Side-chain substitutions in a minibinder against human S100-A7

The starting design is a 64-residue minibinder that lies against a mostly helical surface of human S100-A7, using its second, third and fourth helices and a few loop residues. All structures and effects described here come from computation, and none was measured in an experiment.

Target sequence: SNTQAERSIIGMIDMFHKYTRRDDKIEKPSLLTMMKENFPNFLSACDKKGTNYLADVFEKKDKNEDKKIDFSEFLSLLGDIATDYHKQSHGAAPCSGGSQ

Starting binder sequence: SFDIDALLKNPEVKDFTEAAIRLYDDAVKEGETLEDLRKLLANLGGDVENFFMAVMEEYKRQQQ

Predicted starting complex, target first:
């Protein structure tokens, strides 16, 4: 049977696949939908601080510039959000580290 | 068993794994516990929470 860590990886793969096309990559509209569906409170905090997080997140995560987000870029985005929450817990303004 | 070195060599998960390690290192400097970090990470969904905790718990074990 799978360990908790293995089940968590499978869960993140499943989350990623909810937004991919046949090429196993996420296109820009789907990434924005993923963010709105899964991180609405994060986005709201950014908006209240005058930061439009969605305006450039796709281009920042599309490192190979193929206009699509692969699994590694998707996970990198999740890590950026985690880092931002941690910085906020220590007094940083929302959206201070993840995009700039 | 849980192999952080393997994760760090896998380009698909390397950055994500490093984010968990860096979060742990920063938290320790501020006196935070793994329990504090688990509560924070719950905001990202259970899968992210559980993966980060697994990495950080193993990293902590390796530090001892």
């Amino acid at each position: 049977s799978n360990t908790q860590a293995e089940r968590s990886i499978i869960g993140m793969i499943d989350m990623f696949h909810k937004y991919t096309r046949r090429d196993d990559k996420i296109e820009k509209p789907s990434l924005l939908t993923m963010m709105k569906e899964n991180f609405p409170n994060f986005l709201s905090a950014c908006d209240k601080k005058g930061t439009n997080y969605l305006a450039d997140v796709f281009e920042k995560k599309d490192k190979n510039e193929d206009k699509k987000i692969d699994f590694s870029e998707f996970l990198s985005l999740l890590g950026d959000i985690a880092t931002d929450y941690h910085k906020q817990s220590h007094g940083a303004a929302p959206c201070s580290g993840g995009s700039q | 068993s849980f192999d952080i070195d393997a994760l760090l060599k896998n380009p698909e998960v390397k950055d994500f794994t490093e984010a968990a390690i860096r979060l742990y290192d920063d938290a320790v400097k501020e006196g935070e516990t793994l329990e504090d970090l688990r509560k924070l990470l719950a905001n990202l969904g259970g899968d992210v929470e559980n993966f980060f905790m697994a990495v950080m718990e193993e990293y902590k074990r390796q530090q001892q």

On one side of the site, binder Phe16 and Phe51 cover a hydrophobic patch that includes target Ile9, Met12, Leu75 and Leu78. On the other, binder Leu23, Leu40 and Leu44 gather around target Ala82, Tyr85 and His86, while binder Glu32 hydrogen-bonds to target His86 and His90. Each candidate carries substitutions in the binder and is compared with the working design, the best sequence so far.

The first candidate changes Glu30 to Asn and Val48 to Trp. Glu30 rests against target His90, and Val48 grazes target Met12 and Leu78. Computed binding goes down sharply, and the pair is dropped. No reliable pose emerges. Tryptophan may be too large for the space around the valine, but its effect cannot be separated from that of the asparagine.

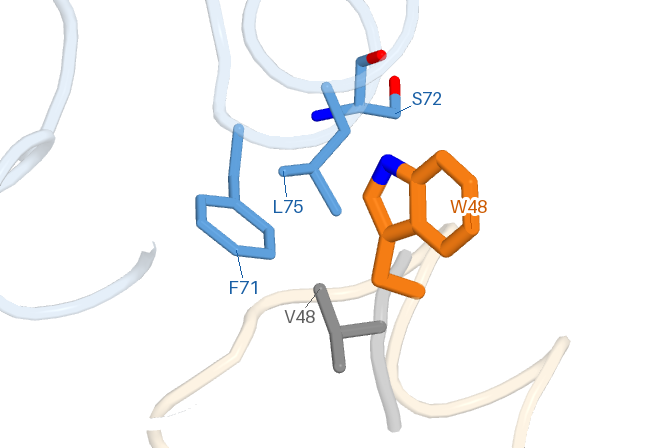
Val48 to Trp near target Phe71, Ser72 and Leu75, with the old binder laid onto the new pose, the old side chain gray, the new one orange and target residues blue. Only one of the repeated predictions is pictured each time, with dashes for its possible hydrogen bonds; only those that persist from model to model count as bonds in the text.

Binder Asp47 lies against target Ser8 and Gly11. Changing Asp47 to Asn leaves computed binding about level, so aspartate stays. The amide keeps both contacts, which suggests that the negative charge matters little here.

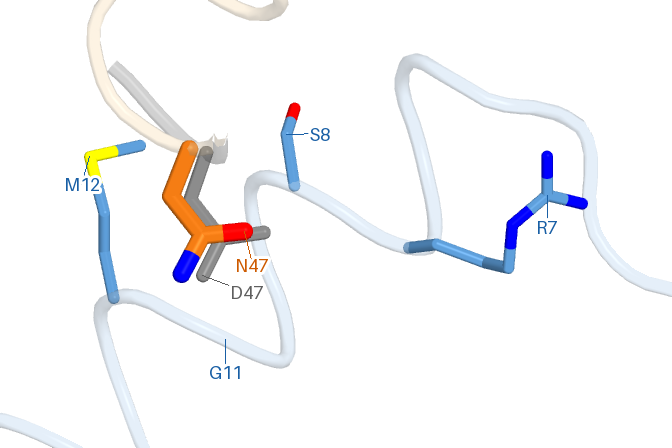
Asp47 to Asn, with target Arg7, Ser8, Gly11 and Met12.

Phe2 to Met alters a loop residue that touches target Ala5. Computed binding probably goes down, and the substitution is set aside. Methionine still reaches Ala5, and binder Asp15 gains a salt bridge to target Lys63, but binder Phe16 loses contact with target Leu78 and Gly79. The lost packing may outweigh the new charge pair.

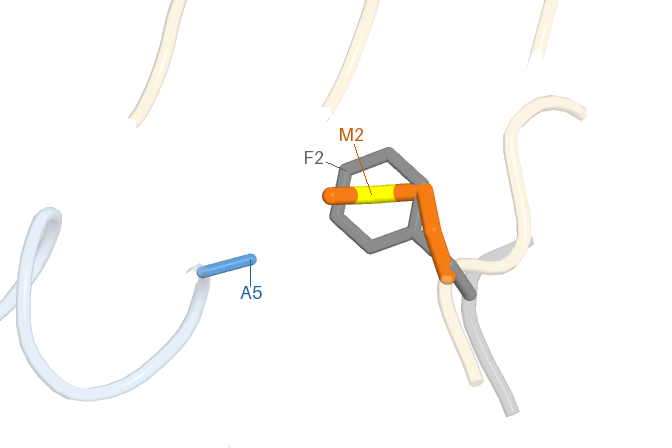
Phe2 to Met beside target Ala5.

In the second helix, Phe16 to Ile replaces a ring that spans target Met12, Leu75, Leu78 and Gly79. Computed binding goes up by a large margin, and this becomes the working design. Isoleucine keeps only Leu75, but elsewhere binder Asp15 meets target Ser76, binder Ala19 meets target Gly79, and binder Asn50 forms a backbone hydrogen bond with target Gln4. The smaller side chain may let the surrounding binder settle closer.

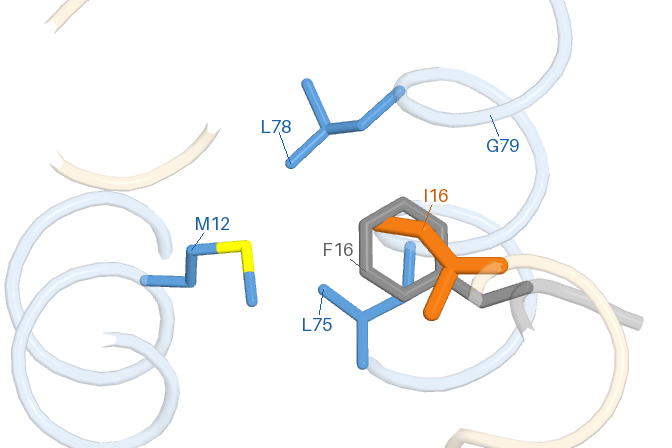
Phe16 to Ile, with target Met12, Leu75, Leu78 and Gly79.

The next candidate changes Leu41 to Met, at a third-helix position that only brushes target Ala82. Computed binding is essentially unchanged, and leucine is retained. Methionine is just as marginal to the interface, and the contacts gained and lost elsewhere appear to cancel.

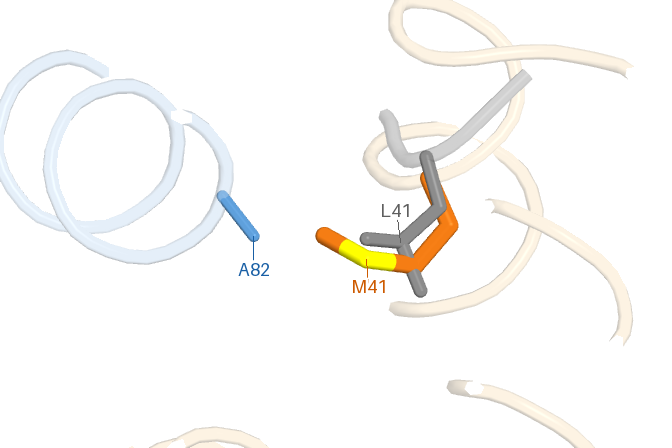
Leu41 to Met near target Ala82.

Ala54 to Ile enlarges a fourth-helix residue that sits against target Ala5. With computed binding holding steady, the working design keeps alanine. Isoleucine reaches target Gln4 as well as Ala5, but the backbone hydrogen bond between binder Asn50 and Gln4 disappears, perhaps offsetting the extra packing.

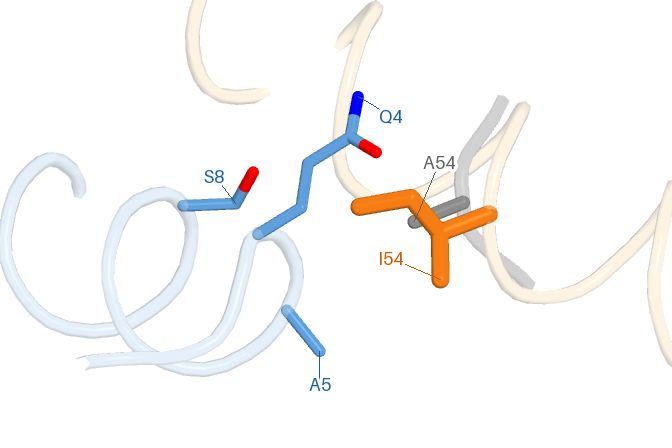
Ala54 to Ile, with target Gln4, Ala5 and Ser8.

Three substitutions come together in Pro11 to Asn, Glu12 to Tyr and Ala54 to Phe. On the target, the proline skims Ser72, the glutamate lies against Phe71 and Ser72, and the alanine meets Ala5. Computed binding goes down, and none is kept. Asn11 has no stable target contact, Tyr12 hydrogen-bonds to Ser72 but leaves Phe71, and Phe54 covers target Gln4 and Ala5. Binder Phe2 shifts from Ala5 to target Ile10 and Ile13, while binder Ile16 loses target Leu75. The binder seems to sit differently, though no single substitution can be blamed.

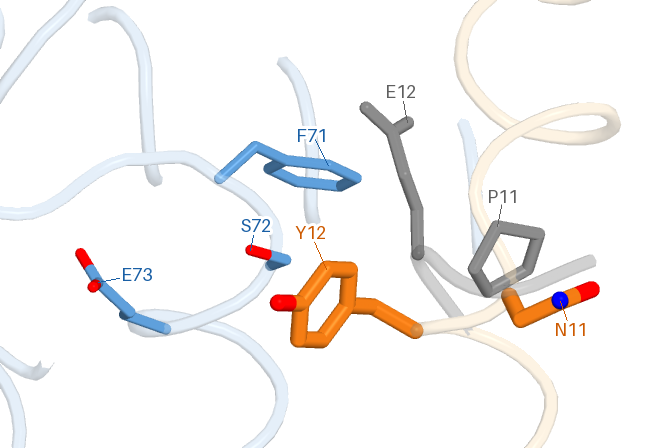
Glu12 to Tyr and Pro11 to Asn, with target Phe71, Ser72 and Glu73.

Binder Leu40 presses against the rings of target Tyr85 and His86. With Leu40 to Met, computed binding goes down, so leucine remains. Methionine touches both rings, but binder Ala19 loses target Gly79. Branched leucine may fit this surface more snugly, with less flexibility to give up on binding.

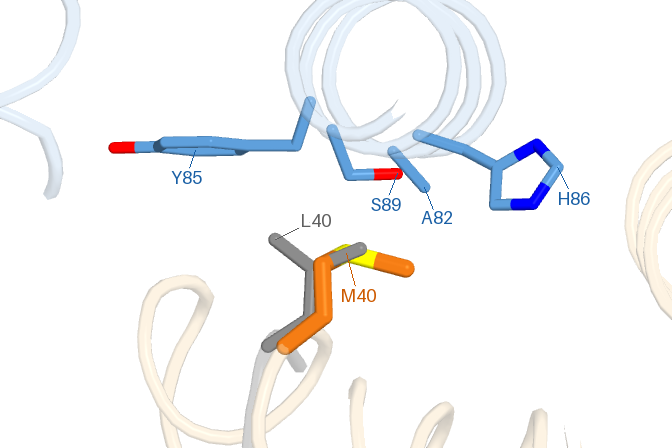
Leu40 to Met, with target Ala82, Tyr85, His86 and Ser89.

Phe52 to Tyr adds a hydroxyl to a ring that contacts target Ala82. Computed binding goes down here too, and the candidate is discarded. The Ala82 contact survives, but binder Asp15 and Ala19 part from target Ser76 and Gly79. A hydroxyl needs room and a hydrogen-bond partner, and this spot may offer neither.

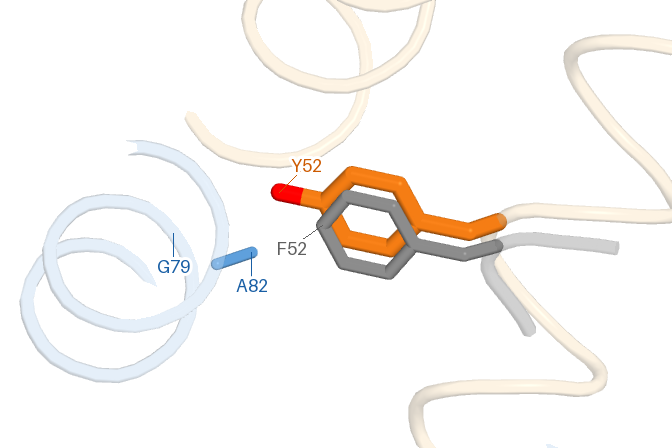
Phe52 to Tyr beside target Gly79 and Ala82.

Leu23 to Phe puts an aromatic ring in the second helix, where leucine leans on target His86. The result is a steep drop in computed binding, and the working design is unchanged. The binder can no longer be placed with confidence, so there are no contacts to inspect. One possibility is that the broad, rigid ring does not fit.

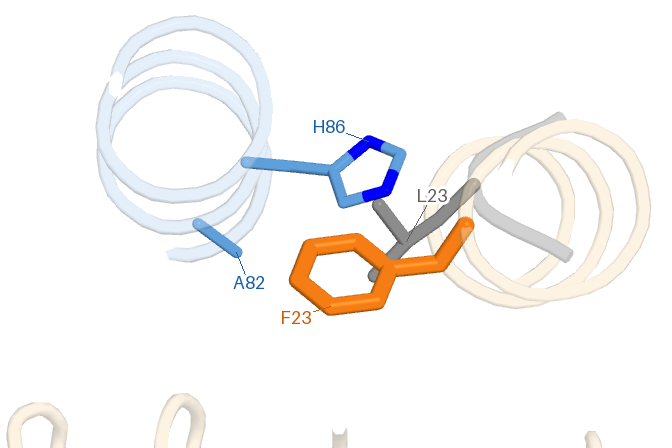
Leu23 to Phe, with target Ala82 and His86.

Another candidate combines Phe2 to Val, Ile16 to Phe and Glu30 to Gln. The outgoing residues touch target Ala5, Leu75 and His90, respectively. Computed binding goes up slightly, and all three are carried forward. Val2 makes no lasting target contact in this model, Phe16 again spans target Met12, Leu75, Leu78 and Gly79, and Gln30 stays against His90. Since isoleucine was strongly favored at position 16 when changed alone, either the other substitutions compensate for its loss or the preference depends on the surrounding sequence.

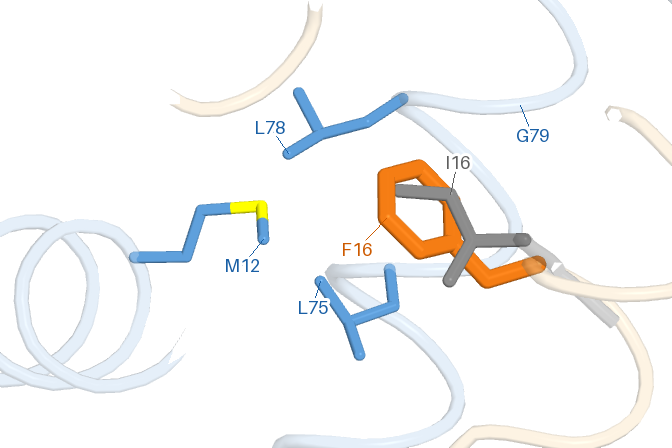
Ile16 to Phe, with target Met12, Leu75, Leu78 and Gly79.

Leu23 to Met revisits the leucine next to target His86. Computed binding goes up, and methionine joins the working design. It keeps His86 and also reaches target Ala82. A slender, flexible chain can plausibly enter a space that leucine leaves unfilled and that cannot accommodate phenylalanine. The same exchange was unfavorable at binder position 40, so its value depends on the local shape.

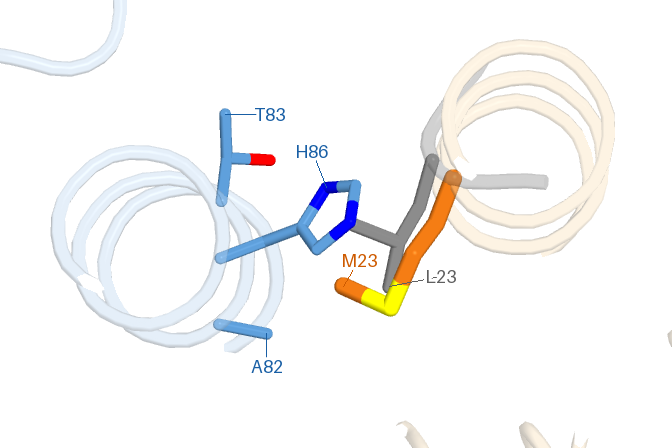
Leu23 to Met, with target Ala82, Thr83 and His86.

Leu41 to Phe, Val48 to Phe and Phe51 to Trp enlarge three hydrophobic residues at once. Leu41 lightly touches target Ala82, Val48 grazes target Met12 and Leu78, and Phe51 rests on target Ile9 and Met12. Computed binding goes far down, and the set is rejected. The complex has no dependable pose. Crowding at the interface or within the binder is a reasonable guess, but its source is unresolved.

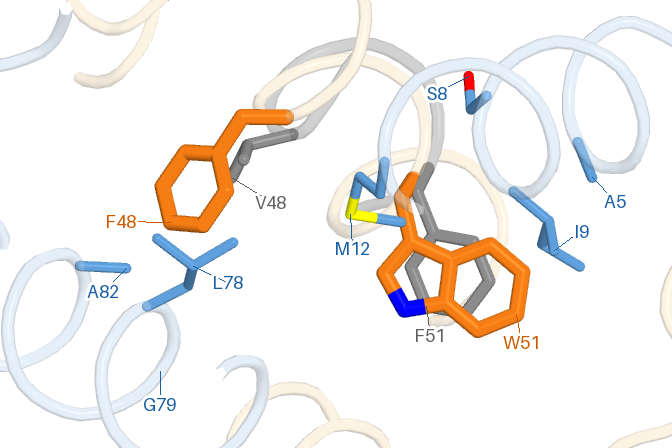
Phe51 to Trp and Val48 to Phe, with target Ala5, Ser8, Ile9, Met12, Leu78, Gly79 and Ala82.

Glu12 to Phe is paired with Phe16 to Asn. The glutamate touches target Phe71, while Phe16 covers the patch around target Met12 and Leu75. Computed binding goes down heavily, and neither is adopted. Again the pose is uncertain. A small polar amide would be expected to suit that hydrophobic patch less than phenylalanine or isoleucine does, although the loop substitution may contribute.

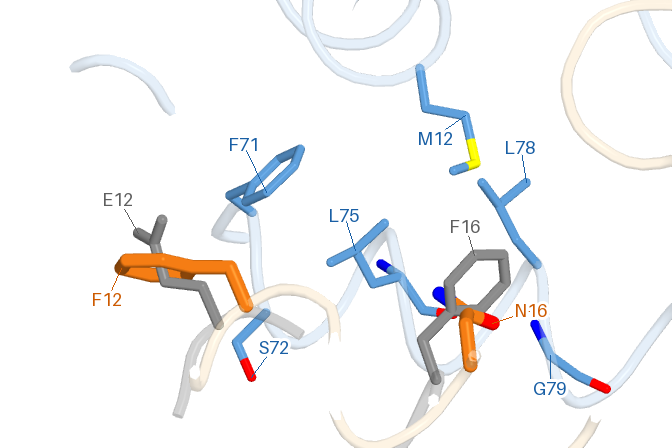
Phe16 to Asn and Glu12 to Phe, with target Met12, Phe71, Ser72, Leu75, Leu78 and Gly79.

Gln30 to Trp and Leu44 to Val enlarge one side chain and shorten another. Gln30 contacts target His90, and Leu44 nestles among target Phe39, Ile81, Ala82 and Tyr85. Computed binding edges up, and both enter the working design. Trp30 lies against His90 and hydrogen-bonds to it, while Val44 keeps the leucine's partners. Binder Leu37 and Val48 also settle against target His86 and Leu78, respectively. The small gain could reflect the hydrogen bond, the added packing or both.

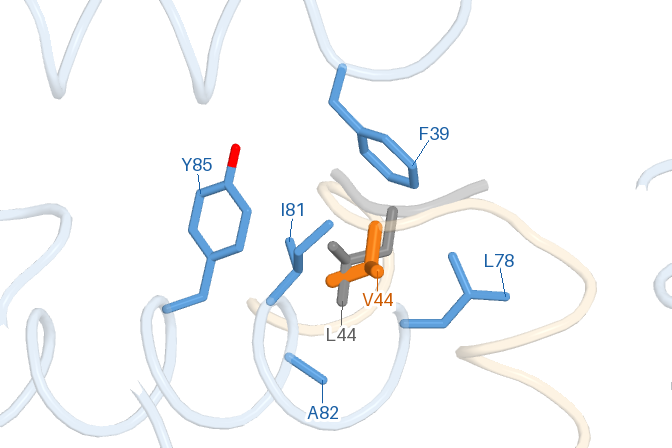
Leu44 to Val, with target Phe39, Leu78, Ile81, Ala82 and Tyr85.

Asn43 to Gln lengthens an amide side chain that lies against target Tyr85. Computed binding hardly moves, so asparagine stays. Glutamine keeps the Tyr85 contact, binder Asp15 gains a salt bridge to target Lys63, and binder Asn50 and Phe51 gain backbone hydrogen bonds to target Gln4 and Ser8. These contacts do not explain the flat result.

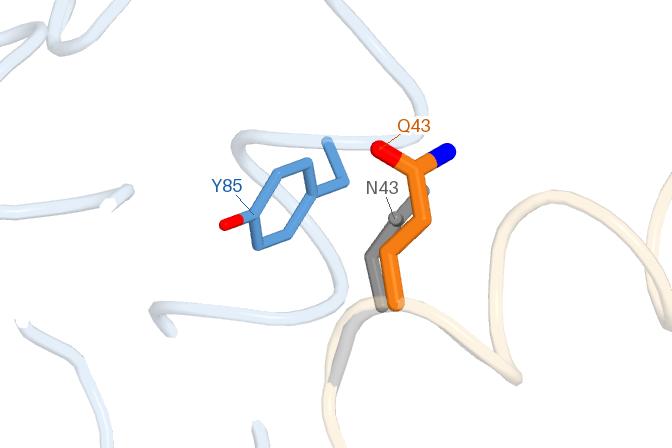
Asn43 to Gln beside target Tyr85.

The best design overall is the working design that took in Trp30 and Val44. It differs from the start by Phe2 to Val, Leu23 to Met, Glu30 to Trp and Leu44 to Val. Its computed binding is far above that of the start, and its interface is predicted with confidence.

Final binder sequence: SVDIDALLKNPEVKDFTEAAIRMYDDAVKWGETLEDLRKLLANVGGDVENFFMAVMEEYKRQQQ

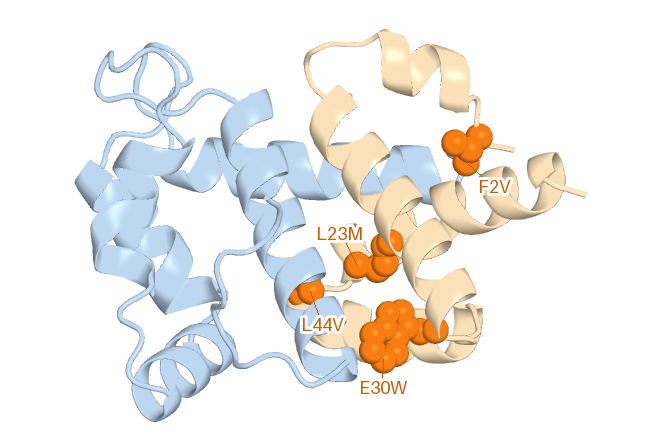
The final complex, with the target pale blue, the binder pale orange and the side chains that differ from the start as orange spheres.

For S100-A7, the predictions favor a binder that covers both sides of the site with closely fitted hydrophobic side chains. Binder positions 16 and 51 cover target Ile9, Met12, Leu75 and Leu78. Both hold phenylalanine in the best design, although isoleucine at 16 is much preferred in the starting sequence. Around target Ala82, Tyr85 and His86, single substitutions favor flexible methionine at binder position 23, leucine at 40 and phenylalanine at 52, while leucine and valine both fit at 44. Near target His90, the best design supplies hydrogen bonds from binder Trp30 and Glu32, though neither is tested alone.

The predictions argue against phenylalanine at binder position 23, methionine at 40 and a ring hydroxyl at 52. Less directly, combined substitutions caution against a polar residue at 16 and added aromatic bulk around 48 and 51. Modest changes at 41, 43, 47 and 54 make little difference to computed binding, even when they add contacts.